# Designing a minibinder against a DUF6916 domain-containing protein

The target is a DUF6916 domain-containing protein, possibly just one domain of it.

Target sequence: MELLTLEHFAGSVNDTFAASLNEGEVPFVLVEARPLQDTRNAQRAPFSLLFRNGSAFLFPQQTYQMRHARLGEIGVFLVPVARERDGFLYQAVFN

Starting binder: MSEEDEKAFKQQVRYAIKYFGPEKARELLQEMAEKLKDNIDENAEYLTEEELDFSKWYLEQLEKYLAQ

The predicted pose of the binder on its target:
Amino acid sequence: MELLTLEHFAGSVNDTFAASLNEGEVPFVLVEARPLQDTRNAQRAPFSLLFRNGSAFLFPQQTYQMRHARLGEIGVFLVPVARERDGFLYQAVFN
Amino acid sequence: MSEEDEKAFKQQVRYAIKYFGPEKARELLQEMAEKLKDNIDENAEYLTEEELDFSKWYLEQLEKYLAQ
């Protein structure tokens, strides 16, 4: 599997990533992809992704296996970071 | 955080118990709490103040549940 970078995600803002769960697929919409300040000697420049899901269910912090039409199957570790009027925001940090 | 947020957390716990049973659900929640604490410690600078407050609230919910 190749090392994912910000450039892999930059063109996919507003795209839906489908996470596979026991009860079916859950849509997470990528709403932001941004670089982070590099304060470490990392293999890749660090970045974050912000995902939105509109369910009142708070999806747990975990690695989700996601499917995207262009990027294929990827594992993304999400942490819920905010409540919205309808649903929650979830952050992934790649560092 | 609101009572609606607390209800959402409780639903997350009930879901975990439903699919994994109470003992495995507790183990998963313990791991989740430890990873969330590490994420807060390591990545606080990458969160807005509001997002950090939410993350700390979520950790408090996990810790409160696990103390029972």

Every structure and binding outcome here is a computed prediction, not an assay result.

## Step 1

Consider Phe9→Thr/Phe54→Arg in the binder. Phe9, in helix 1, has no lasting target contact, while Phe54, in helix 3, rests on the target's strand residues Pro80, Val81, Ala82 and Phe88. Does the pair raise, lower or preserve binding?

Prediction: It lowers it greatly, so the starting design remains the running best. No reliable complex emerges. A charged arginine probably suits this nonpolar patch poorly, though Thr9 may contribute.

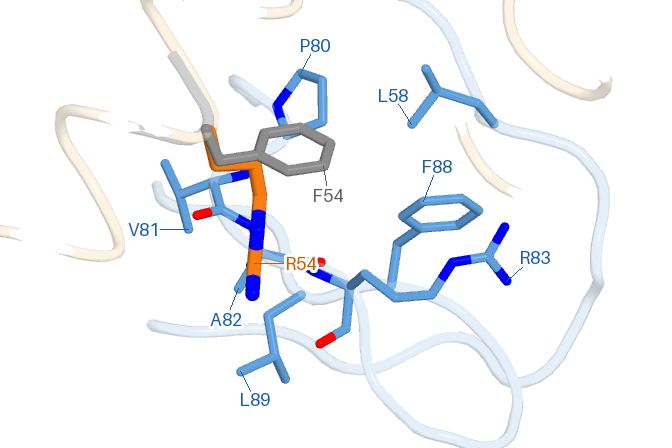
Phe54→Arg overlaid on the earlier pose near Pro80, Val81, Ala82 and Phe88, with the old side chain gray, the new orange and target residues blue. In every panel, a dashed line is a polar contact in that particular model; the text follows the consensus of the predictions, so the two can differ.

## Step 2

The binder's Gln11 lies against target Phe57, and its Leu36, in helix 2, grazes target Gln61 and Val79. Does Gln11→Glu/Leu36→Ser make the association less stable?

Prediction: No, it becomes more stable, and both swaps join the running best. Glu11 still meets Phe57, and Ser36 brushes Gln61. Elsewhere, binder Glu42 and Glu45 engage target Arg40 and Asp5 leans on target Arg83, while Tyr46 loses a hydrogen bond to target Gln91. These indirect gains may explain the improvement.

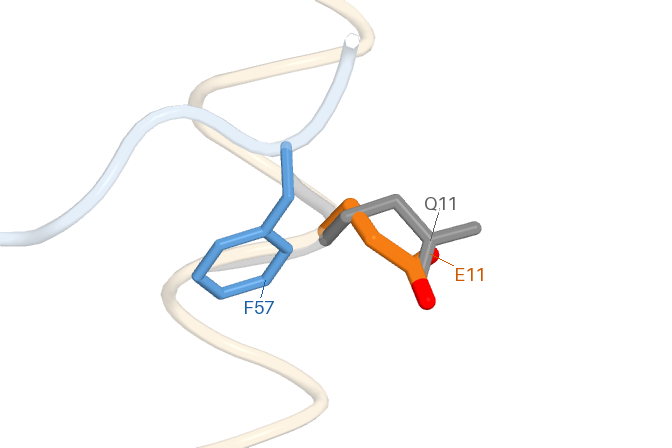
Gln11→Glu beside target Phe57.

## Step 3

The binder's Glu4 has a salt bridge and backbone hydrogen bond with target Arg83, and Ser36 skims target Gln61. Tyr46, in helix 2, covers target Leu36 and Val93 and hydrogen-bonds with Arg34 and Gln37. Does Glu4→Trp/Ser36→Gln/Tyr46→Thr tighten or loosen the modelled complex?

Prediction: It loosens it severely, leaving no trustworthy placement, and is dropped. Tryptophan cannot form the salt bridge, and threonine probably lacks tyrosine's reach; either could matter.

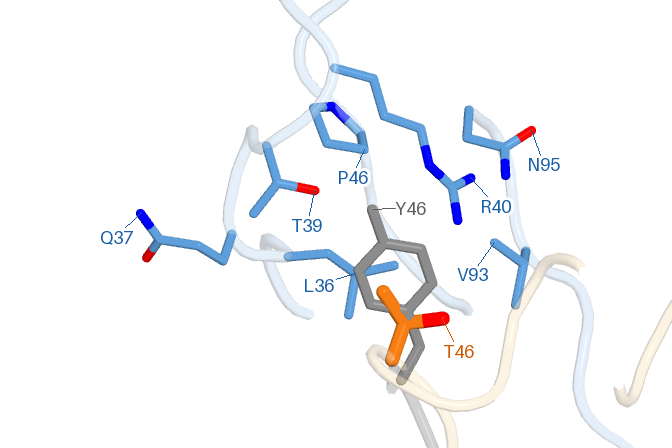
Tyr46→Thr overlaid on the earlier pose near target Leu36, Gln37 and Val93.

## Step 4

The binder's Tyr19, in helix 1, leans on target loop residue Asn22, and Leu28, in helix 2, makes no steady contact. Is Tyr19→Gln/Leu28→Lys bad news for binding?

Prediction: No, it is good news, and both swaps carry forward. Gln19 only grazes Asn22 and Lys28 stays off the target, but binder Tyr15 gains a hydrogen bond to target Glu23. That bond may help, though neither swap can be credited alone.

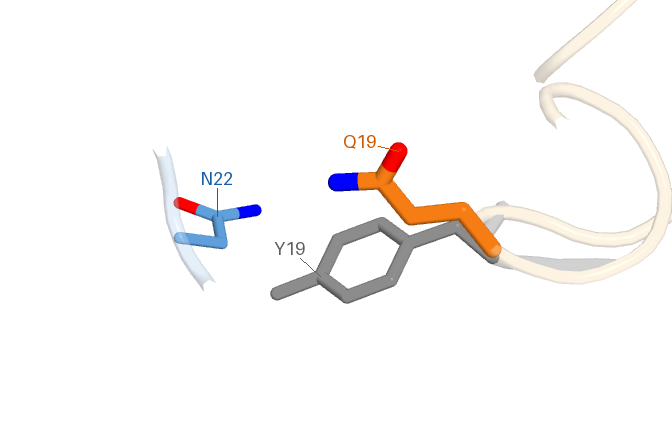
Tyr19→Gln beside target Asn22.

## Step 5

Consider Ala8→Ile/Asn43→Asp. The binder's Ala8 lightly touches target Ala56, Leu58, Arg83 and Phe88. Asn43, in helix 2, sits on target Val93 and hydrogen-bonds to Asn95. Does binding rise, fall or hold?

Prediction: It falls sharply, with no dependable arrangement, and the running best stands. Isoleucine may crowd a tight space, while aspartate adds charge and removes a hydrogen-bond donor.

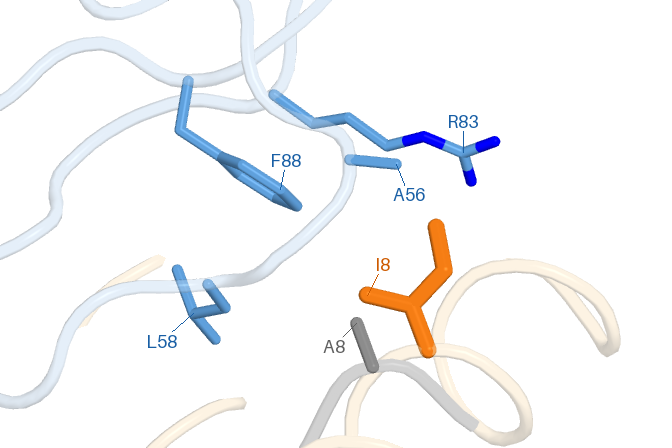
Ala8→Ile among target Ala56, Leu58, Arg83 and Phe88.

## Step 6

The binder's Gln19 grazes target Asn22, Glu45 hydrogen-bonds to target Thr39 and pairs with Arg40, and Glu50 skims target Val81 and Ala82. Does Gln19→Asp/Glu45→Met/Glu50→Trp destabilize the association?

Prediction: Yes, greatly, so none is kept. Met45 touches Thr39, Trp50 meets Ala82, and Gln12 reaches target Phe57. However, the Arg40 salt bridge is gone and Asp19 sits near the target's like-charged Glu23, so poorer electrostatics probably outweigh the added packing.

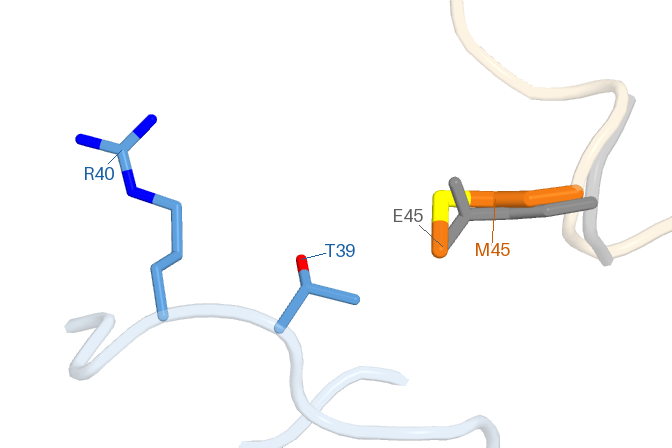
Glu45→Met beside target Thr39 and Arg40.

## Step 7

The binder's Ser36 brushes target Gln61, Asn39 brushes target Val79, and Ser55, in helix 3, skims target Val79, Pro80 and Val81. Does Ser36→Asn/Asn39→Phe/Ser55→Val tighten or loosen the modelled complex?

Prediction: It tightens it, and all three enter the running best. Asn36 hydrogen-bonds to Gln61, Phe39 covers target Val79 and Val93, and Val55 nestles against Val79 and Val81. Glu4 also regains its salt bridge with target Arg83. Burying the strand valines under nonpolar side chains probably helps, as may the new polar contacts.

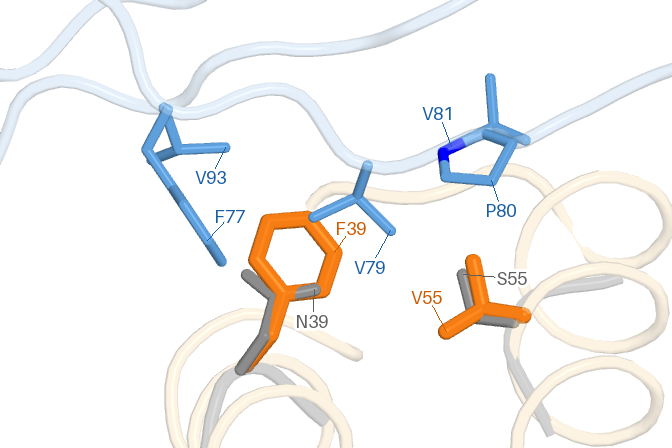
Ser55→Val and Asn39→Phe against target Val79, Val81 and Val93.

## Step 8

The binder's Lys35, in helix 2, lies on target Phe77, and Phe54 spans target Pro80, Val81, Ala82 and Phe88. Is Lys35→His/Phe54→Gln bad news for binding?

Prediction: Yes, very bad, and the pair is discarded. His35 keeps Phe77, but Gln54 holds only Val81. Despite small gains by binder Asn36 and Phe39, Val55 loses Val81 and Tyr46 loses its bond to the target's Gln37 backbone. Uncovering the nonpolar patch is the likely cost.

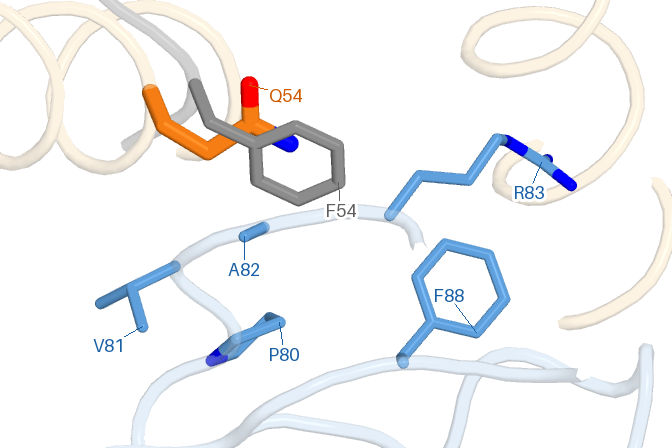
Phe54→Gln near target Pro80, Val81, Ala82 and Phe88.

## Step 9

Consider Glu11→Asp/Glu51→Tyr/Phe54→Leu. The binder's Glu11 touches target Phe57, Glu51 touches target Val81, and Phe54 occupies the patch around Phe88. Is binding raised, lowered or preserved?

Prediction: It is lowered greatly, with no credible docking, and nothing carries forward. Leucine is nonpolar but may be too small to replace the ring, although the other swaps cloud that inference.

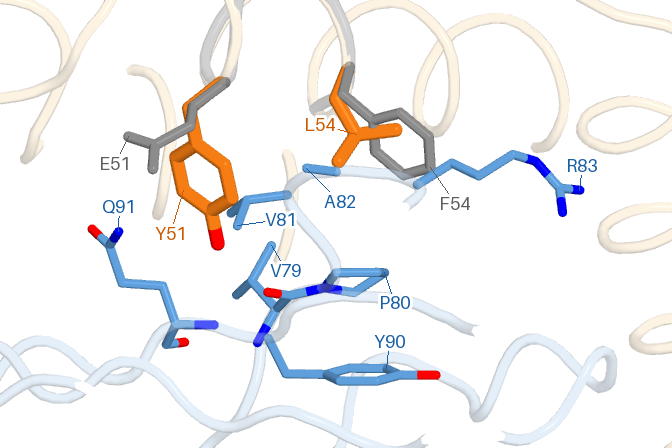
Glu51→Tyr and Phe54→Leu overlaid on the earlier pose near target Pro80, Val81 and Ala82.

## Step 10

In helix 1, the binder's Asp5 forms a salt bridge with target Arg83, and Glu11 rests on target Phe57. Does Asp5→Asn/Glu11→Ala make the association less stable?

Prediction: No, stability is about the same, and the running best is unchanged. Asn5 hydrogen-bonds to Arg83, Ala11 just reaches Phe57, and Glu4 loses its packing against Arg83. Apparently neither replaced charge is essential.

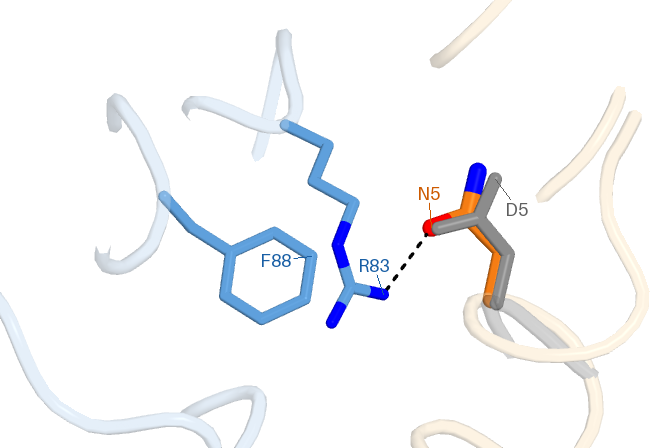
Asp5→Asn near target Arg83 and Phe88.

## Step 11

The binder's Glu11 meets target Phe57, Gln12 touches target Pro60 and hydrogen-bonds to the Leu58 backbone, and Phe54 covers its nonpolar patch. Does Glu11→Val/Gln12→Tyr/Phe54→Leu tighten or loosen the modelled complex?

Prediction: It loosens it greatly and is set aside. Val11 keeps Phe57, Tyr12 keeps Pro60 but loses the hydrogen bond, and Leu54 reaches only target Val81 and Ala82. The binder shifts, and Glu4, Tyr46 and Val55 lose contacts, suggesting that an anchor has given way.

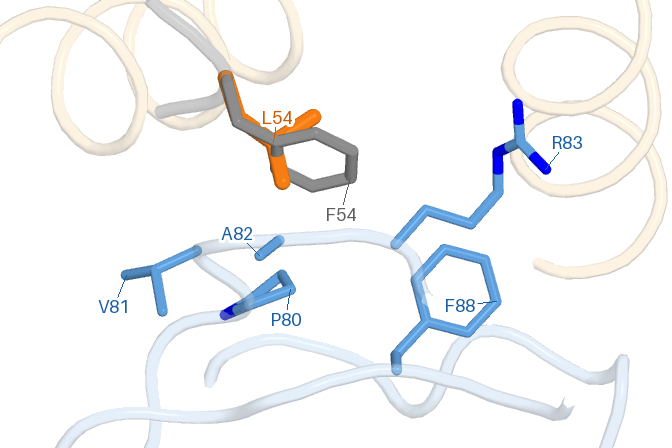
Phe54→Leu near target Pro80, Val81, Ala82 and Phe88.

## Step 12

The binder's Gln12 bonds to the target's Leu58 backbone and touches Pro60, while Phe39 covers target Val79 and Val93. Is Gln12→Met/Phe39→Ser bad news for binding?

Prediction: Yes, very bad, so neither is adopted. Met12 lies against target Phe57 and Pro60 without the hydrogen bond, and Ser39 scarcely reaches Val79. Extra nonpolar contact in helix 1 seems unable to repay the lost bond and exposed valines.

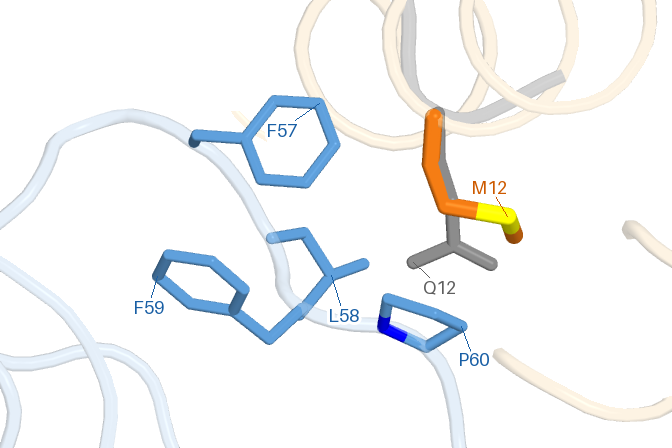
Gln12→Met beside target Phe57, Leu58 and Pro60.

## Step 13

Consider Leu47→Phe/Phe54→Lys. The binder's Leu47, in a loop, grazes target Gln91, and Phe54 sits against target Pro80, Val81, Ala82 and Phe88. Does binding rise, fall or hold?

Prediction: It falls steeply, no convincing complex forms, and the running best stays. Lysine, like arginine, probably puts charge where a broad nonpolar face is needed.

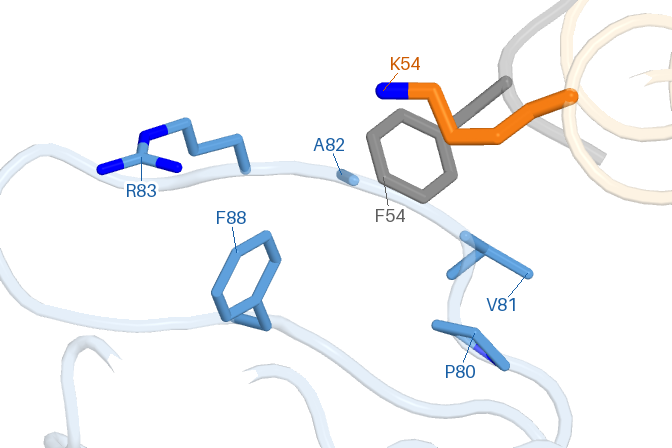
Phe54→Lys near target Pro80, Val81, Ala82 and Phe88.

## Step 14

The binder's Asp5 pairs with target Arg83, Ala8 skims Arg83 and its neighbours, and Val55 contacts target Val79 and Val81. Does Asp5→Leu/Ala8→Met/Val55→Gly destabilize the association?

Prediction: Yes, greatly, and the swaps are dropped. Leu5 reaches target Phe88 and Met8 presses on Ala56, Arg83 and Phe88, but Glu4 loses some hold on Arg83 and Gly55 has no steady contact. Glycine leaves the valines less covered and may also weaken helix 3.

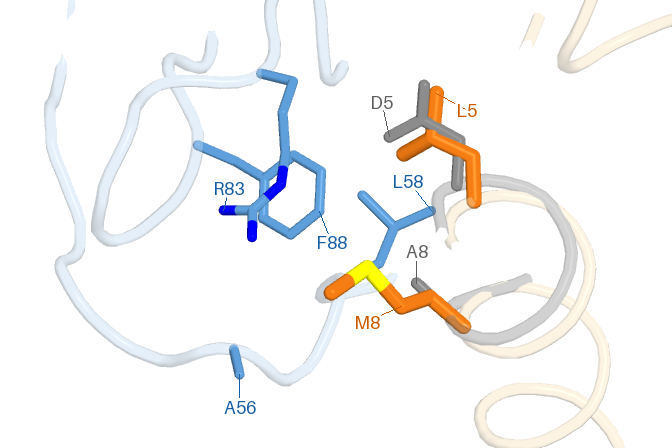
Ala8→Met and Asp5→Leu among target Ala56, Leu58, Arg83 and Phe88.

## Step 15

The binder's Asp5 has its salt bridge with target Arg83, and Asn36 hydrogen-bonds to target Gln61. Does Asp5→Tyr/Asn36→Tyr tighten or loosen the modelled complex?

Prediction: It loosens it greatly and is not retained. Tyr5 leans on Arg83 and Tyr36 spreads over target Gln61, Val79 and Pro80, but both polar links vanish. Glu4 also loses contacts, and Phe39 leaves target Val93, so the bulky rings may be displacing their neighbours.

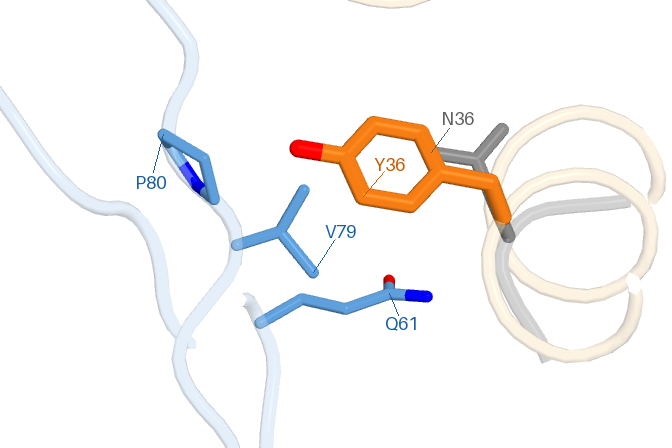
Asn36→Tyr beside target Gln61, Val79 and Pro80.

## Step 16

The binder's Asp5 pairs with target Arg83, while Tyr15 touches target Phe57 and hydrogen-bonds to Glu23. Is Asp5→Gln/Tyr15→Thr bad news for binding?

Prediction: It is neither good nor bad, and the running best holds. Gln5 rests on Arg83, Thr15 keeps only Phe57, and Phe54 gains contact with Arg83 as Glu4 loses its backbone bond there. The Glu23 hydrogen bond appears dispensable, which weakens it as an explanation for step 4.

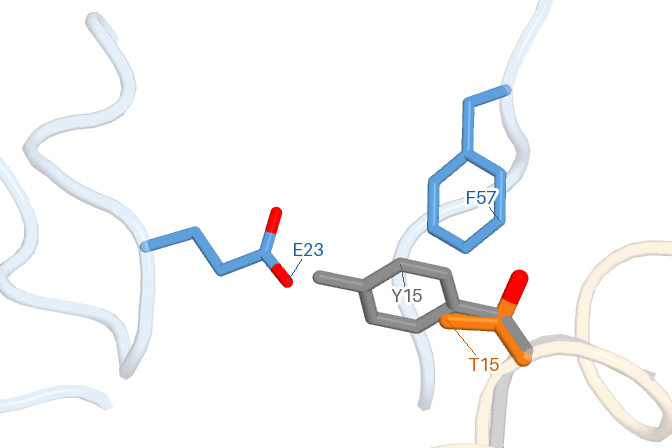
Tyr15→Thr near target Glu23 and Phe57.

## Step 17

Consider Leu47→Ser/Phe54→Leu. The binder's Leu47 brushes target Gln91, and Phe54 covers target Pro80, Val81, Ala82 and Phe88. Does the pair raise, lower or preserve binding?

Prediction: It lowers it greatly, giving no reliable placement, and is rejected. Leu47 contributes little direct contact, so losing the ring at 54 is again the likelier cause.

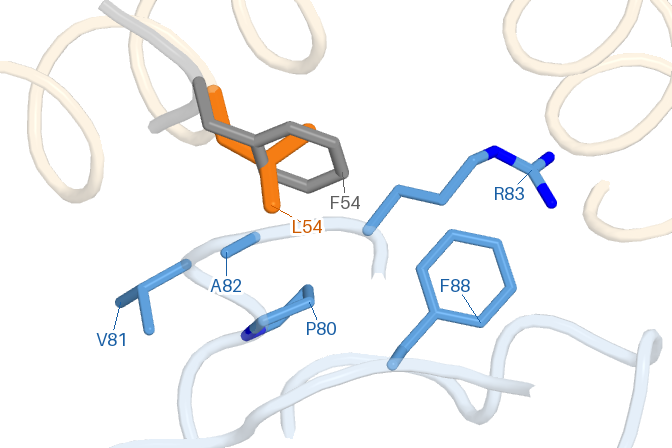
Phe54→Leu overlaid on the earlier pose near target Pro80, Val81, Ala82 and Phe88.

## The best design

The best design comes from step 7 and carries Gln11→Glu/Tyr19→Gln/Leu28→Lys/Leu36→Asn/Asn39→Phe/Ser55→Val. It is predicted to bind far better than the starting design, with a confidently modelled interface.

Final binder: MSEEDEKAFKEQVRYAIKQFGPEKAREKLQEMAEKNKDFIDENAEYLTEEELDFVKWYLEQLEKYLAQ

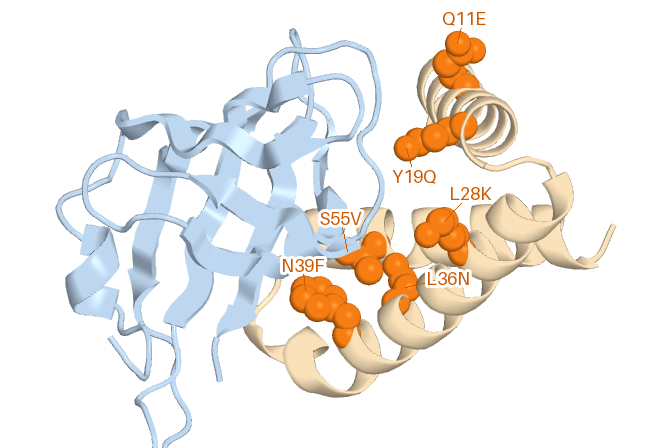
The final complex, with the target pale blue, the binder pale orange and side chains that differ from the start as orange spheres.

## What the target wants

The predictions favor nonpolar cover over the target's strands. Binder Phe54 has the strongest case: every variant replacing it fares far worse, even with leucine, though it is never swapped alone. Phe39 and Val55 extend that cover across target Val79, Val81 and Val93. Binder Tyr46 and Tyr58 combine packing with hydrogen bonds to the target's backbone, although Tyr58 is never varied.

Around this core, the predictions favor modest polar side chains: binder Gln12 for the target's Leu58 backbone, Asn36 for Gln61, Asn43 for Asn95, and acidic residues near Arg83. Binder positions 5, 11 and 15 allow some latitude, with asparagine or glutamine tolerated at 5.

With the caveat that swaps always come in groups, the predictions argue against bulk at binder positions 5, 8 and 36, an acid at 19 beside target Glu23, shrinking 39, 46 or 55, and trading polar bonds for extra nonpolar contact.